# Lsr2 and a Helical Minibinder: Reading the Interface Residue by Residue

## The surface under the binder

Let's start with the ground the binder covers: one exposed face of a helix on the target, plus a short stretch of loop beside it. The target is Lsr2 from Nocardiaceae, a protein known in actinobacteria for binding DNA and organizing the chromosome. The binder is a 94-residue minibinder built from helices.

Target sequence: MIIRISDLEVTVHESDDLNRMHVESDSDHIAIDTALRSSGLGHLGEENSVVLDTAALRSRCTDPTPDWERRWAAMMDYATKKGWTRDGGRSIVAHIESQ

Starting binder sequence: SEAARRAMREAAREVIREAIEEGMLKVESEEELERLVEEAARALLARDYRRAYELLSEGFGSEGARERGLSKEQTIAMIIVLIYQLYKRIRRAA

In silico complex, binder last:
């Protein structure tokens, strides 16, 4: 899953690929933060990362199969074991990468 | 360009007036409104989002944000994005 941020807009791509998750952007950190807050998806995190609301992110994944929900739960479980979740699993941390 | 400056000022004025009407921003006078519009438009043309946030935050109206379940930060971020989106529409139409 790729969360693309450009021109203060947030789009979600490859939402069926739950083996990876990152933000792809060439915007500065304040622009990324502004785009995420305005869309209700999250905010800027520490050390070149963002904090994403998991419920809001799920709502952007607009055509899930029944298997997708099981794979999402497995991804969240893995992320929790890795220490990538916040707020009791309500949020997930993703790294920012250049396009 | 002068066209870009006019488009951003027009976009900022429209969105800021609407935000005031909805209680998400407050200004004390028409002079304050025009000053805010001019300064916000300049900041957004320069892509100085920190400055735009600072300017708009000074006028933040908590009543309109509360009615919509928005934090201050979400409200200001939304205003910035709306100005930028309207600016792009004006530029495409020109």
């Amino acid at each position: 899953m790729i969360i693309r941020i450009s021109d203060l807009e947030v789009t979600v791509h490859e939402s069926d690929d739950l083996n990876r998750m990152h933000v792809e952007s060439d915007s500065d950190h304040i622009a990324i933060d502004t785009a995420l807050r305005s869309s209700g998806l999250g905010h800027l995190g520490e050390e070149n990362s963002v904090v994403l609301d998991t419920a809001a992110l799920r709502s952007r994944c607009t055509d899930p199969t029944p298997d997708w929900e099981r794979r999402w739960a497995a991804m969240m479980d893995y992320a929790t074991k890795k220490g990538w979740t916040r707020d009791g699993g309500r949020s997930i941390v993703a790294h920012i990468e250049s396009q | 360009s002068e066209a870009a400056r006019r488009a951003m000022r027009e976009a900022a004025r429209e969105v800021i007036r609407e935000a005031i009407e909805e209680g998400m921003l407050k200004v004390e006078s028409e002079e304050e409104l025009e000053r805010l519009v001019e300064e916000a438009a300049r900041a957004l043309l320069a892509r100085d989002y920190r400055r735009a946030y600072e300017l708009l935050s000074e006028g933040f109206g908590s009543e309109g944000a509360r009615e919509r379940g928005l934090s201050k930060e979400q409200t200001i971020a939304m205003i910035i994005v709306l100005i930028y989106q309207l600016y792009k529409r004006i530029r495409r139409a020109a």

On the target helix, the residues that matter are I30, A31, T34, R37 and S38. I30 and A31 are nonpolar, T34 and S38 are small and polar, and R37 is positively charged. The loop adds D7, which is negative, and L8, which is greasy, with the acidic E9 next door.

Two binder helices meet this surface. From helix 3, Y49 rests on target L8 and A31, while R50 lies against I30. Helix 5 does more: E73 and Q74 sit on R37, A77 nestles among T34, R37 and S38, I80 touches T34, V81 spans L8 and S38, Y84 covers D7 and L8, and K88 forms a salt bridge with E9.

Every structure and every binding outcome here comes from a prediction model; nothing was measured at the bench. Each round changes the current best design, which I'll call the parent sequence.

## Helix 5, from the loop to S38

Round one is V81I + Y84M, both on binder helix 5. The pair ranks far worse than the parent sequence, which stays in place. In the parent, V81 touches target L8 and S38, and Y84 covers D7 and L8. With both mutations, the model finds no placement it trusts, so there are no new contacts to read. Y84M removes an aromatic ring from the loop, which may matter, but the round can't separate that from the extra bulk of V81I.

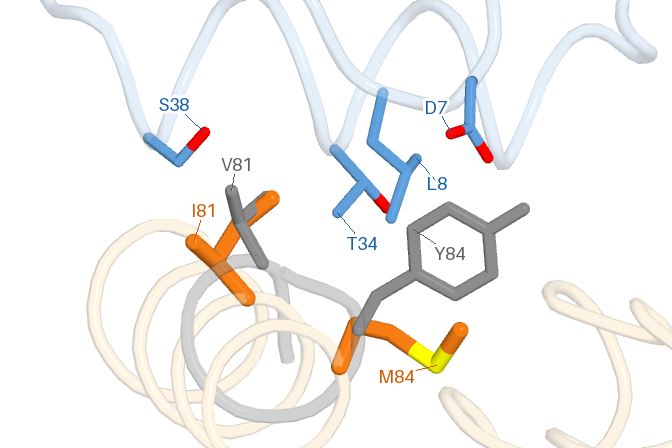
V81I and Y84M near target residues D7, L8, T34 and S38, with old side chains in gray, new ones in orange and the target in blue. Each close-up shows one of several predicted models, with close polar atoms joined by dashes; a bond that most other predictions lack is treated as absent in the text.

Round two keeps V81I and pairs it with A77T. Predicted affinity is far lower, and the parent sequence is kept. A77 is a tiny side chain set among target T34, R37 and S38, and threonine is both larger and more polar. Again the variant has no reliable modelled pose. One plausible reading is that this part of the helix has little room to spare, since both mutations add size, but neither is tested alone.

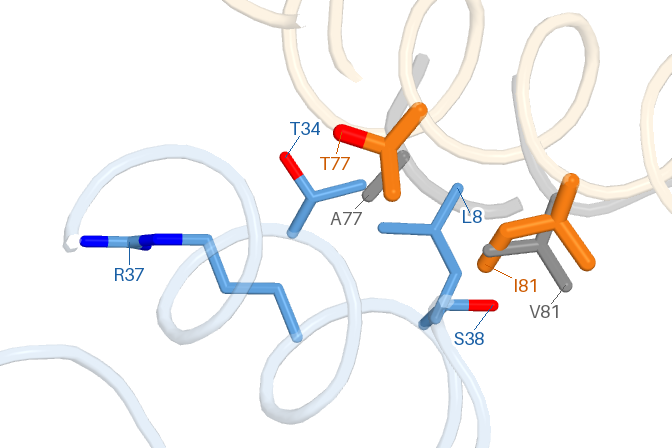
V81I and A77T beside target residues L8, T34, R37 and S38.

Round three is a single mutation, Q85R, also on helix 5. It ranks far worse, and we go on with the parent sequence. Q85 only grazes target E9, and on charge alone an arginine near that glutamate sounds attractive. Yet the model can't place the variant with confidence. The contacts don't explain this result, and it's a useful warning that a sensible charge argument is no guarantee.

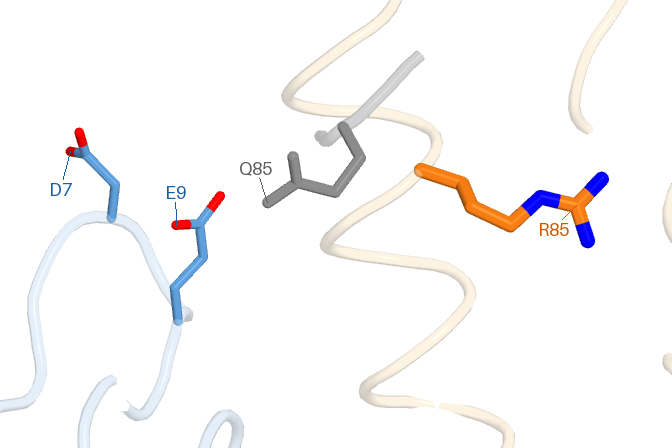
Q85R, with the variant laid onto the earlier design's pose, near target residues D7 and E9.

## Helix 3 over I30 and A31

Round four reaches across both helices with Y49R + K88F. It comes out far worse in the ranking, so the parent sequence is unchanged. Binder Y49 lies on target L8 and A31, a nonpolar spot, and K88 pairs its positive charge with E9. The mutations put a charge where the surface is greasy and a greasy ring where the surface is charged. That double mismatch is a likely cause, though with no dependable pose it remains an inference about the pair.

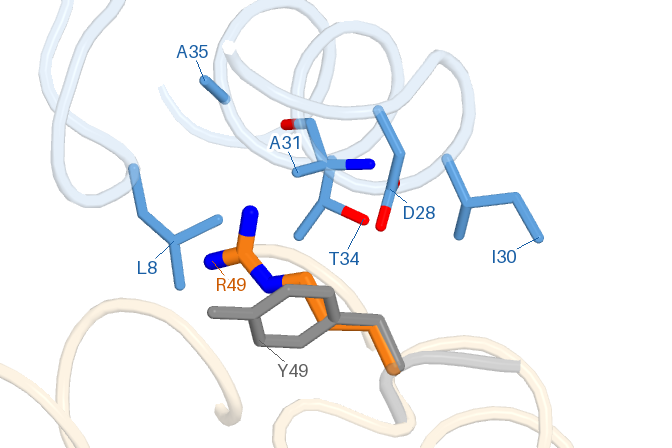
Y49R, with the variant laid onto the earlier design's pose, near target residues L8, D28, I30, A31, T34 and A35.

Round five is R50Q + V81I. Predicted affinity drops far below that of the parent sequence, which we keep. R50 lies along target I30 from helix 3, and glutamine is shorter and uncharged, so it may cover I30 less well. V81I changes the contact with L8 and S38 at the same time. The modelled complex is again too uncertain to say which mutation does the damage.

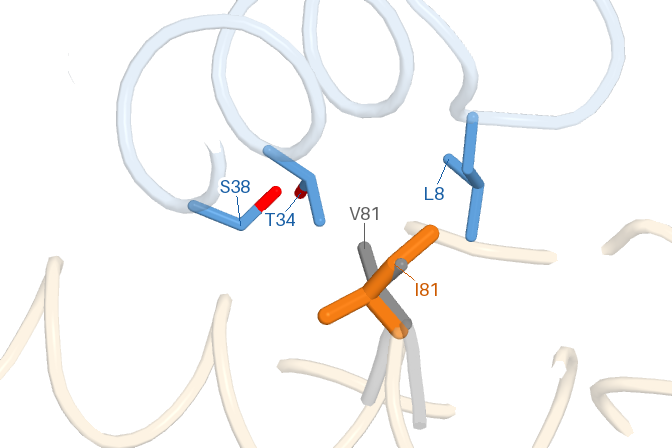
V81I near target residues L8, T34 and S38.

## The S38 edge and the helix 3 contact

Round six is E14R + M78R. This pair ranks better and becomes the new parent sequence. E14, on binder helix 1, has no lasting contact with the target before or after the change. M78, on helix 5, only brushes target S38, whereas R78 rests against it. A long polar side chain may suit this small polar residue better than methionine does. Still, the mutations arrive together, so the gain belongs to the pair.

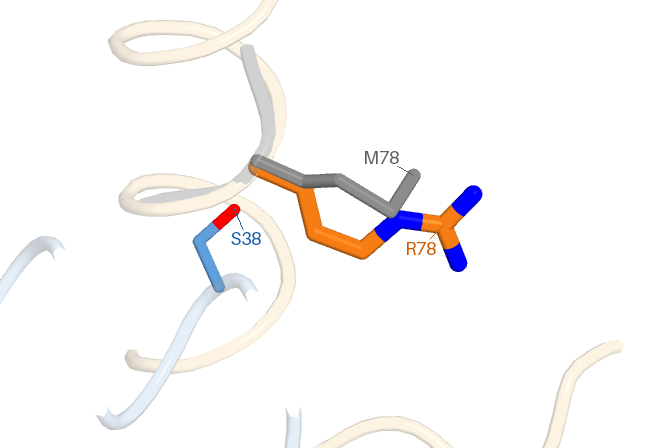
M78R beside target residue S38.

Round seven takes that parent sequence and adds Y49F + A77L. The result is far worse in predicted affinity, and the parent sequence holds. Y49F keeps the aromatic ring over L8 and A31 and loses only the hydroxyl. A77L puts a much larger side chain among T34, R37 and S38. The added bulk at 77 is a reasonable suspect, but the model offers no trustworthy pose, and the two effects can't be pulled apart.

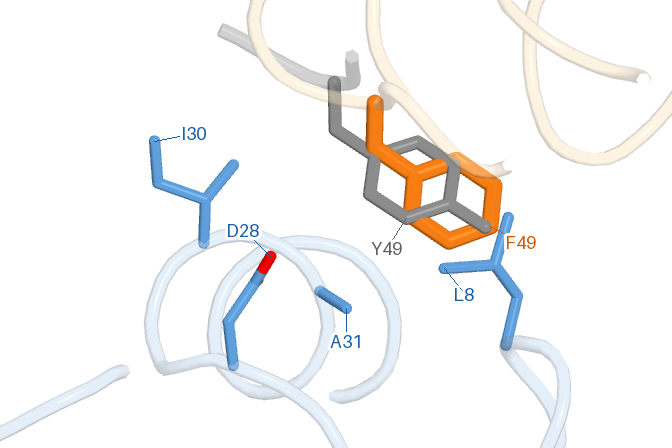
Y49F near target residues L8, D28, I30 and A31.

Round eight returns to the same helix 3 position with Y49L alone. It ranks better than the parent sequence and takes its place. The tyrosine sat on target L8 and A31; the leucine sits on I30 and A31 instead. A compact, fully nonpolar side chain plausibly suits those two nonpolar residues. The charged contacts rearrange as well: binder K88 gains a salt bridge with D7, while binder R47 loses its own with that same aspartate. Because this mutation is made alone, the predicted gain can be assigned to it.

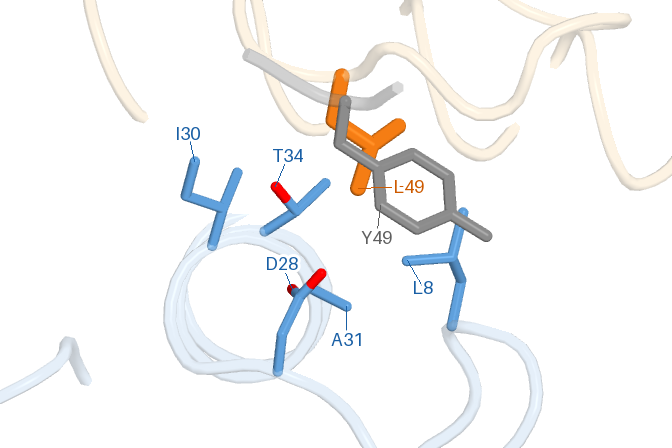
Y49L near target residues L8, D28, I30, A31 and T34.

## Around T34

Round nine is Y53L + A77L. The pair ranks far worse, and the parent sequence stays. Y53, on binder helix 3, both hydrogen-bonds to target T34 and packs against it. Leucine can't make that side-chain hydrogen bond, and A77L again brings bulk to the crowded spot by T34, R37 and S38. Either change could hurt. With no pose the model stands behind, the round doesn't decide between them.

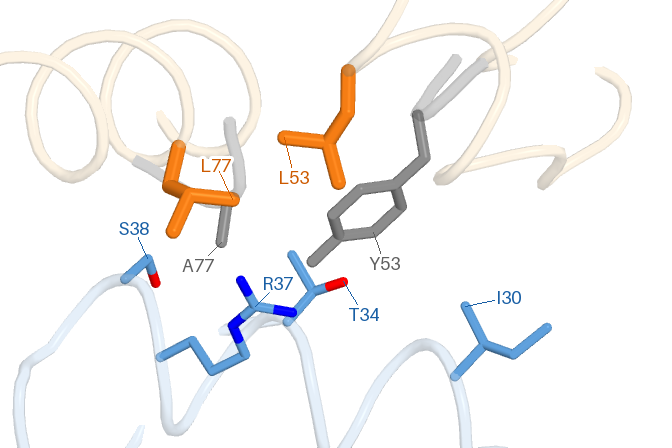
A77L and Y53L near target residues I30, T34, R37 and S38.

Round ten tries Y53Q + K88R. Predicted affinity is about the same, so the parent sequence is retained. Q53 keeps a hydrogen bond to target T34 but gives up the packing. K88 had salt bridges with D7 and E9, and R88 only skims them, even though the positive charge is preserved. Binder Y84 also loses its contact with D7. On contacts alone we might expect a penalty, and they don't explain why the ranking barely moves.

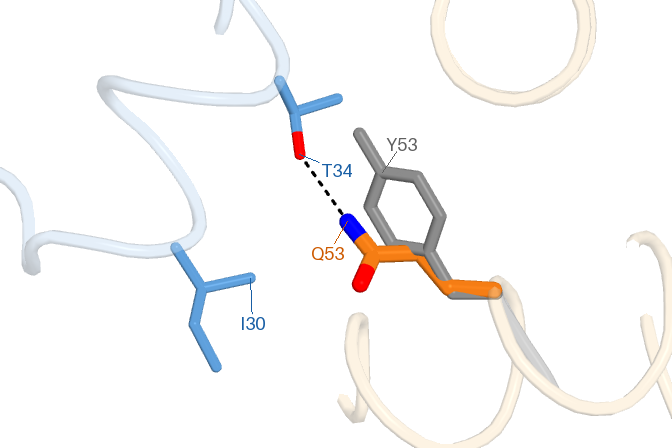
Y53Q near target residues I30 and T34.

Round eleven moves along helix 5 with R78D + V81L. It falls far behind in the ranking, leaving the parent sequence as it was. R78D swaps a positive charge for a negative one beside target S38, and V81L enlarges the side chain between L8 and S38. The model doesn't commit to a pose. The extra size at 81 may be a problem, but the charge reversal is tangled up with it.

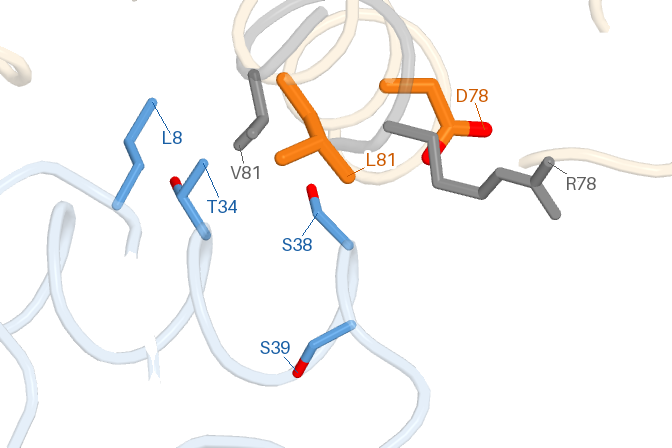
V81L and R78D near target residues L8, T34, S38 and S39.

Round twelve is Y53I + Q74N. It ranks better, and both mutations pass into the parent sequence. I53 makes only faint contact with target I30 and T34, so the tyrosine's hydrogen bond and packing are gone. Over on helix 5, N74 still packs on R37 and now hydrogen-bonds to it, where Q74 only packed. Binder R47 regains its salt bridge with D7, while Y84 lets go of that aspartate. The new polar contacts may outweigh what is lost at T34, though the two mutations share the credit.

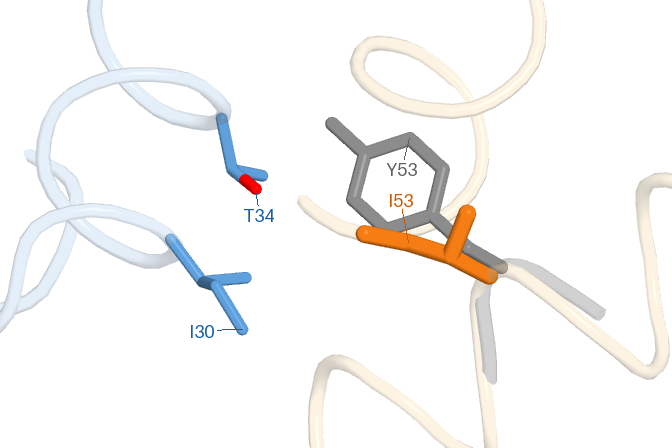
Y53I near target residues I30 and T34.

## Charges at D7, R37 and S38

Round thirteen is R47N + R78W. Predicted affinity is far lower, and the parent sequence carries on. R47, in a binder loop, holds a salt bridge with target D7, and neutral asparagine can't replace it. R78W trades a charged side chain on S38 for a large aromatic one. Losing the charge pair is a plausible contributor, but the variant has no convincing modelled pose and the tryptophan may matter just as much.

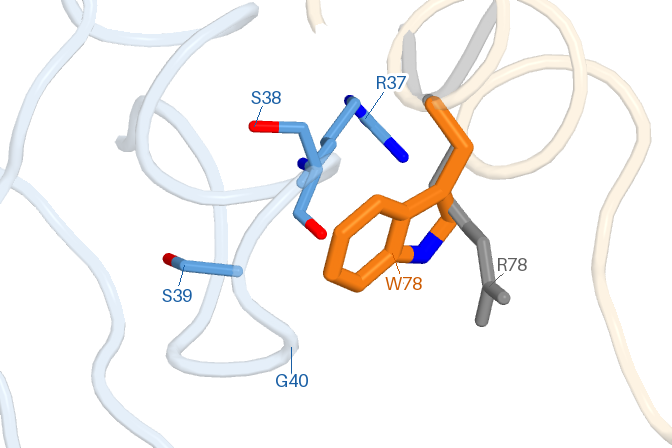
R78W, with the variant laid onto the earlier design's pose, near target residues R37, S38, S39 and G40.

Round fourteen is N74Y + K88R. It ranks far worse, and the parent sequence remains. This time the whole binder shifts on the target. Y74 and R88 have no stable target contact, so the links from N74 to R37 and from K88 to D7 both vanish. R47 also loses D7, and R78 leaves S38. The larger ring at 74 may not fit the old arrangement, though K88R changes alongside it.

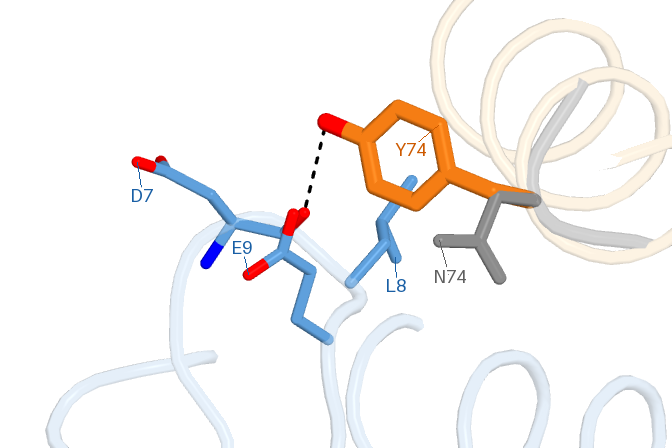
N74Y, with the old binder laid onto the new pose, near target residues D7, L8 and E9.

## The center of helix 5

Round fifteen is V81L by itself. It ranks far worse, so the parent sequence is kept. V81 touches both target L8 and S38, while L81 keeps only S38. The effect spreads, too: binder N74 loses its hydrogen bond and its packing on R37. Leucine is just as nonpolar as valine, so its size or shape is the likelier trouble.

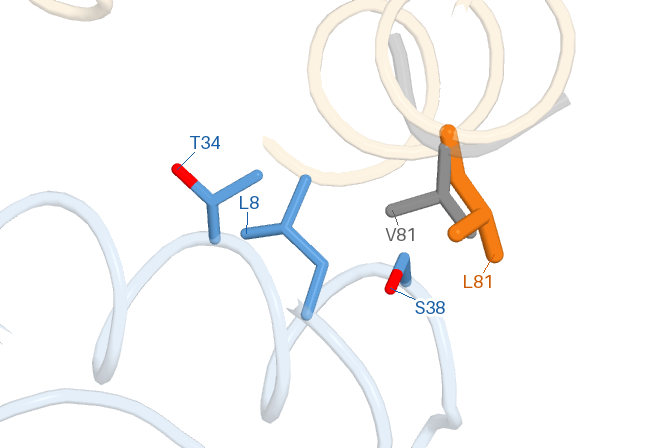
V81L near target residues L8, T34 and S38.

Round sixteen is A77Y, also alone. Predicted affinity is far lower, and the parent sequence stands. Alanine fits among target T34, R37 and S38, and tyrosine is far larger. The model gives no reliable pose for it, which is consistent with a spot too tight for a big ring.

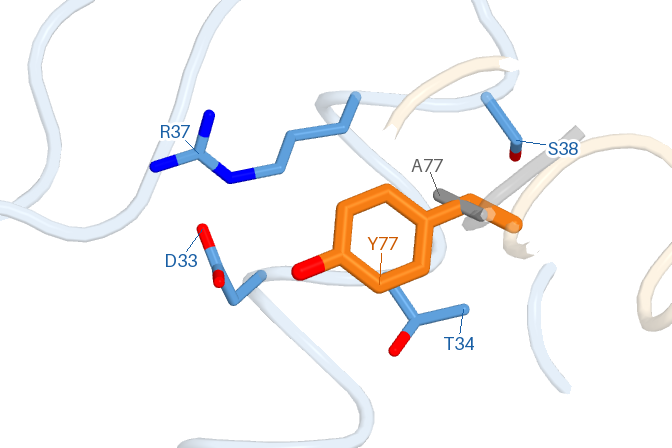
A77Y near target residues D33, T34, R37 and S38.

## The assembled interface

The best design overall is therefore the parent sequence from round twelve, carrying E14R, M78R, Y49L, Y53I and Q74N. It ranks far better than the starting binder, and its predicted interface is confident.

Final binder sequence: SEAARRAMREAARRVIREAIEEGMLKVESEEELERLVEEAARALLARDLRRAIELLSEGFGSEGARERGLSKENTIARIIVLIYQLYKRIRRAA

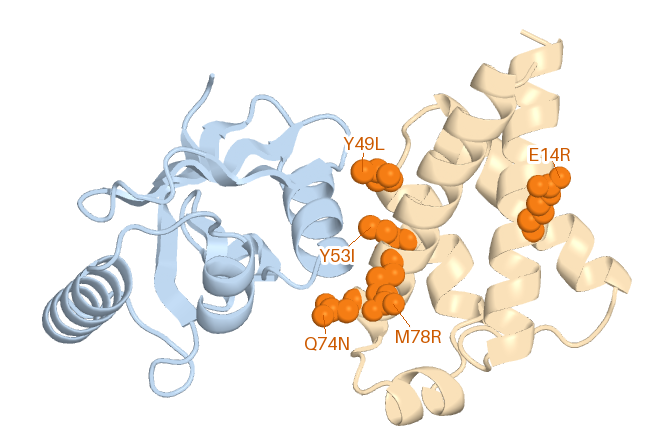
The whole final complex, with the target in pale blue, the binder in pale orange and the side chains that differ from the start as orange spheres.

## What this target wants from a binder

The predictions favor a small, close-fitting center on helix 5. Keep alanine at 77, facing T34, R37 and S38: tyrosine fails there alone, and threonine and leucine fail in company. Keep valine at 81, between L8 and S38: leucine fails alone, and isoleucine does poorly in every pair that includes it.

On helix 3, a compact nonpolar side chain at 49 suits I30 and A31, and leucine has the clearest support of any mutation here. Position 53 looks more tolerant, since glutamine and isoleucine both appear in pairs that hold level or improve.

Around that center, match the target's charges. Positive side chains at 47 and 88 can answer D7, and asparagine at 74 can hydrogen-bond to R37. Arginine at 78 looks favorable beside S38, though its support comes from a pair. Be wary of bulky aromatics at 74 and 78, with the caution that each was tried only alongside another mutation. Leave Q85 alone as well: arginine there is predicted to do badly, for reasons the contacts don't reveal.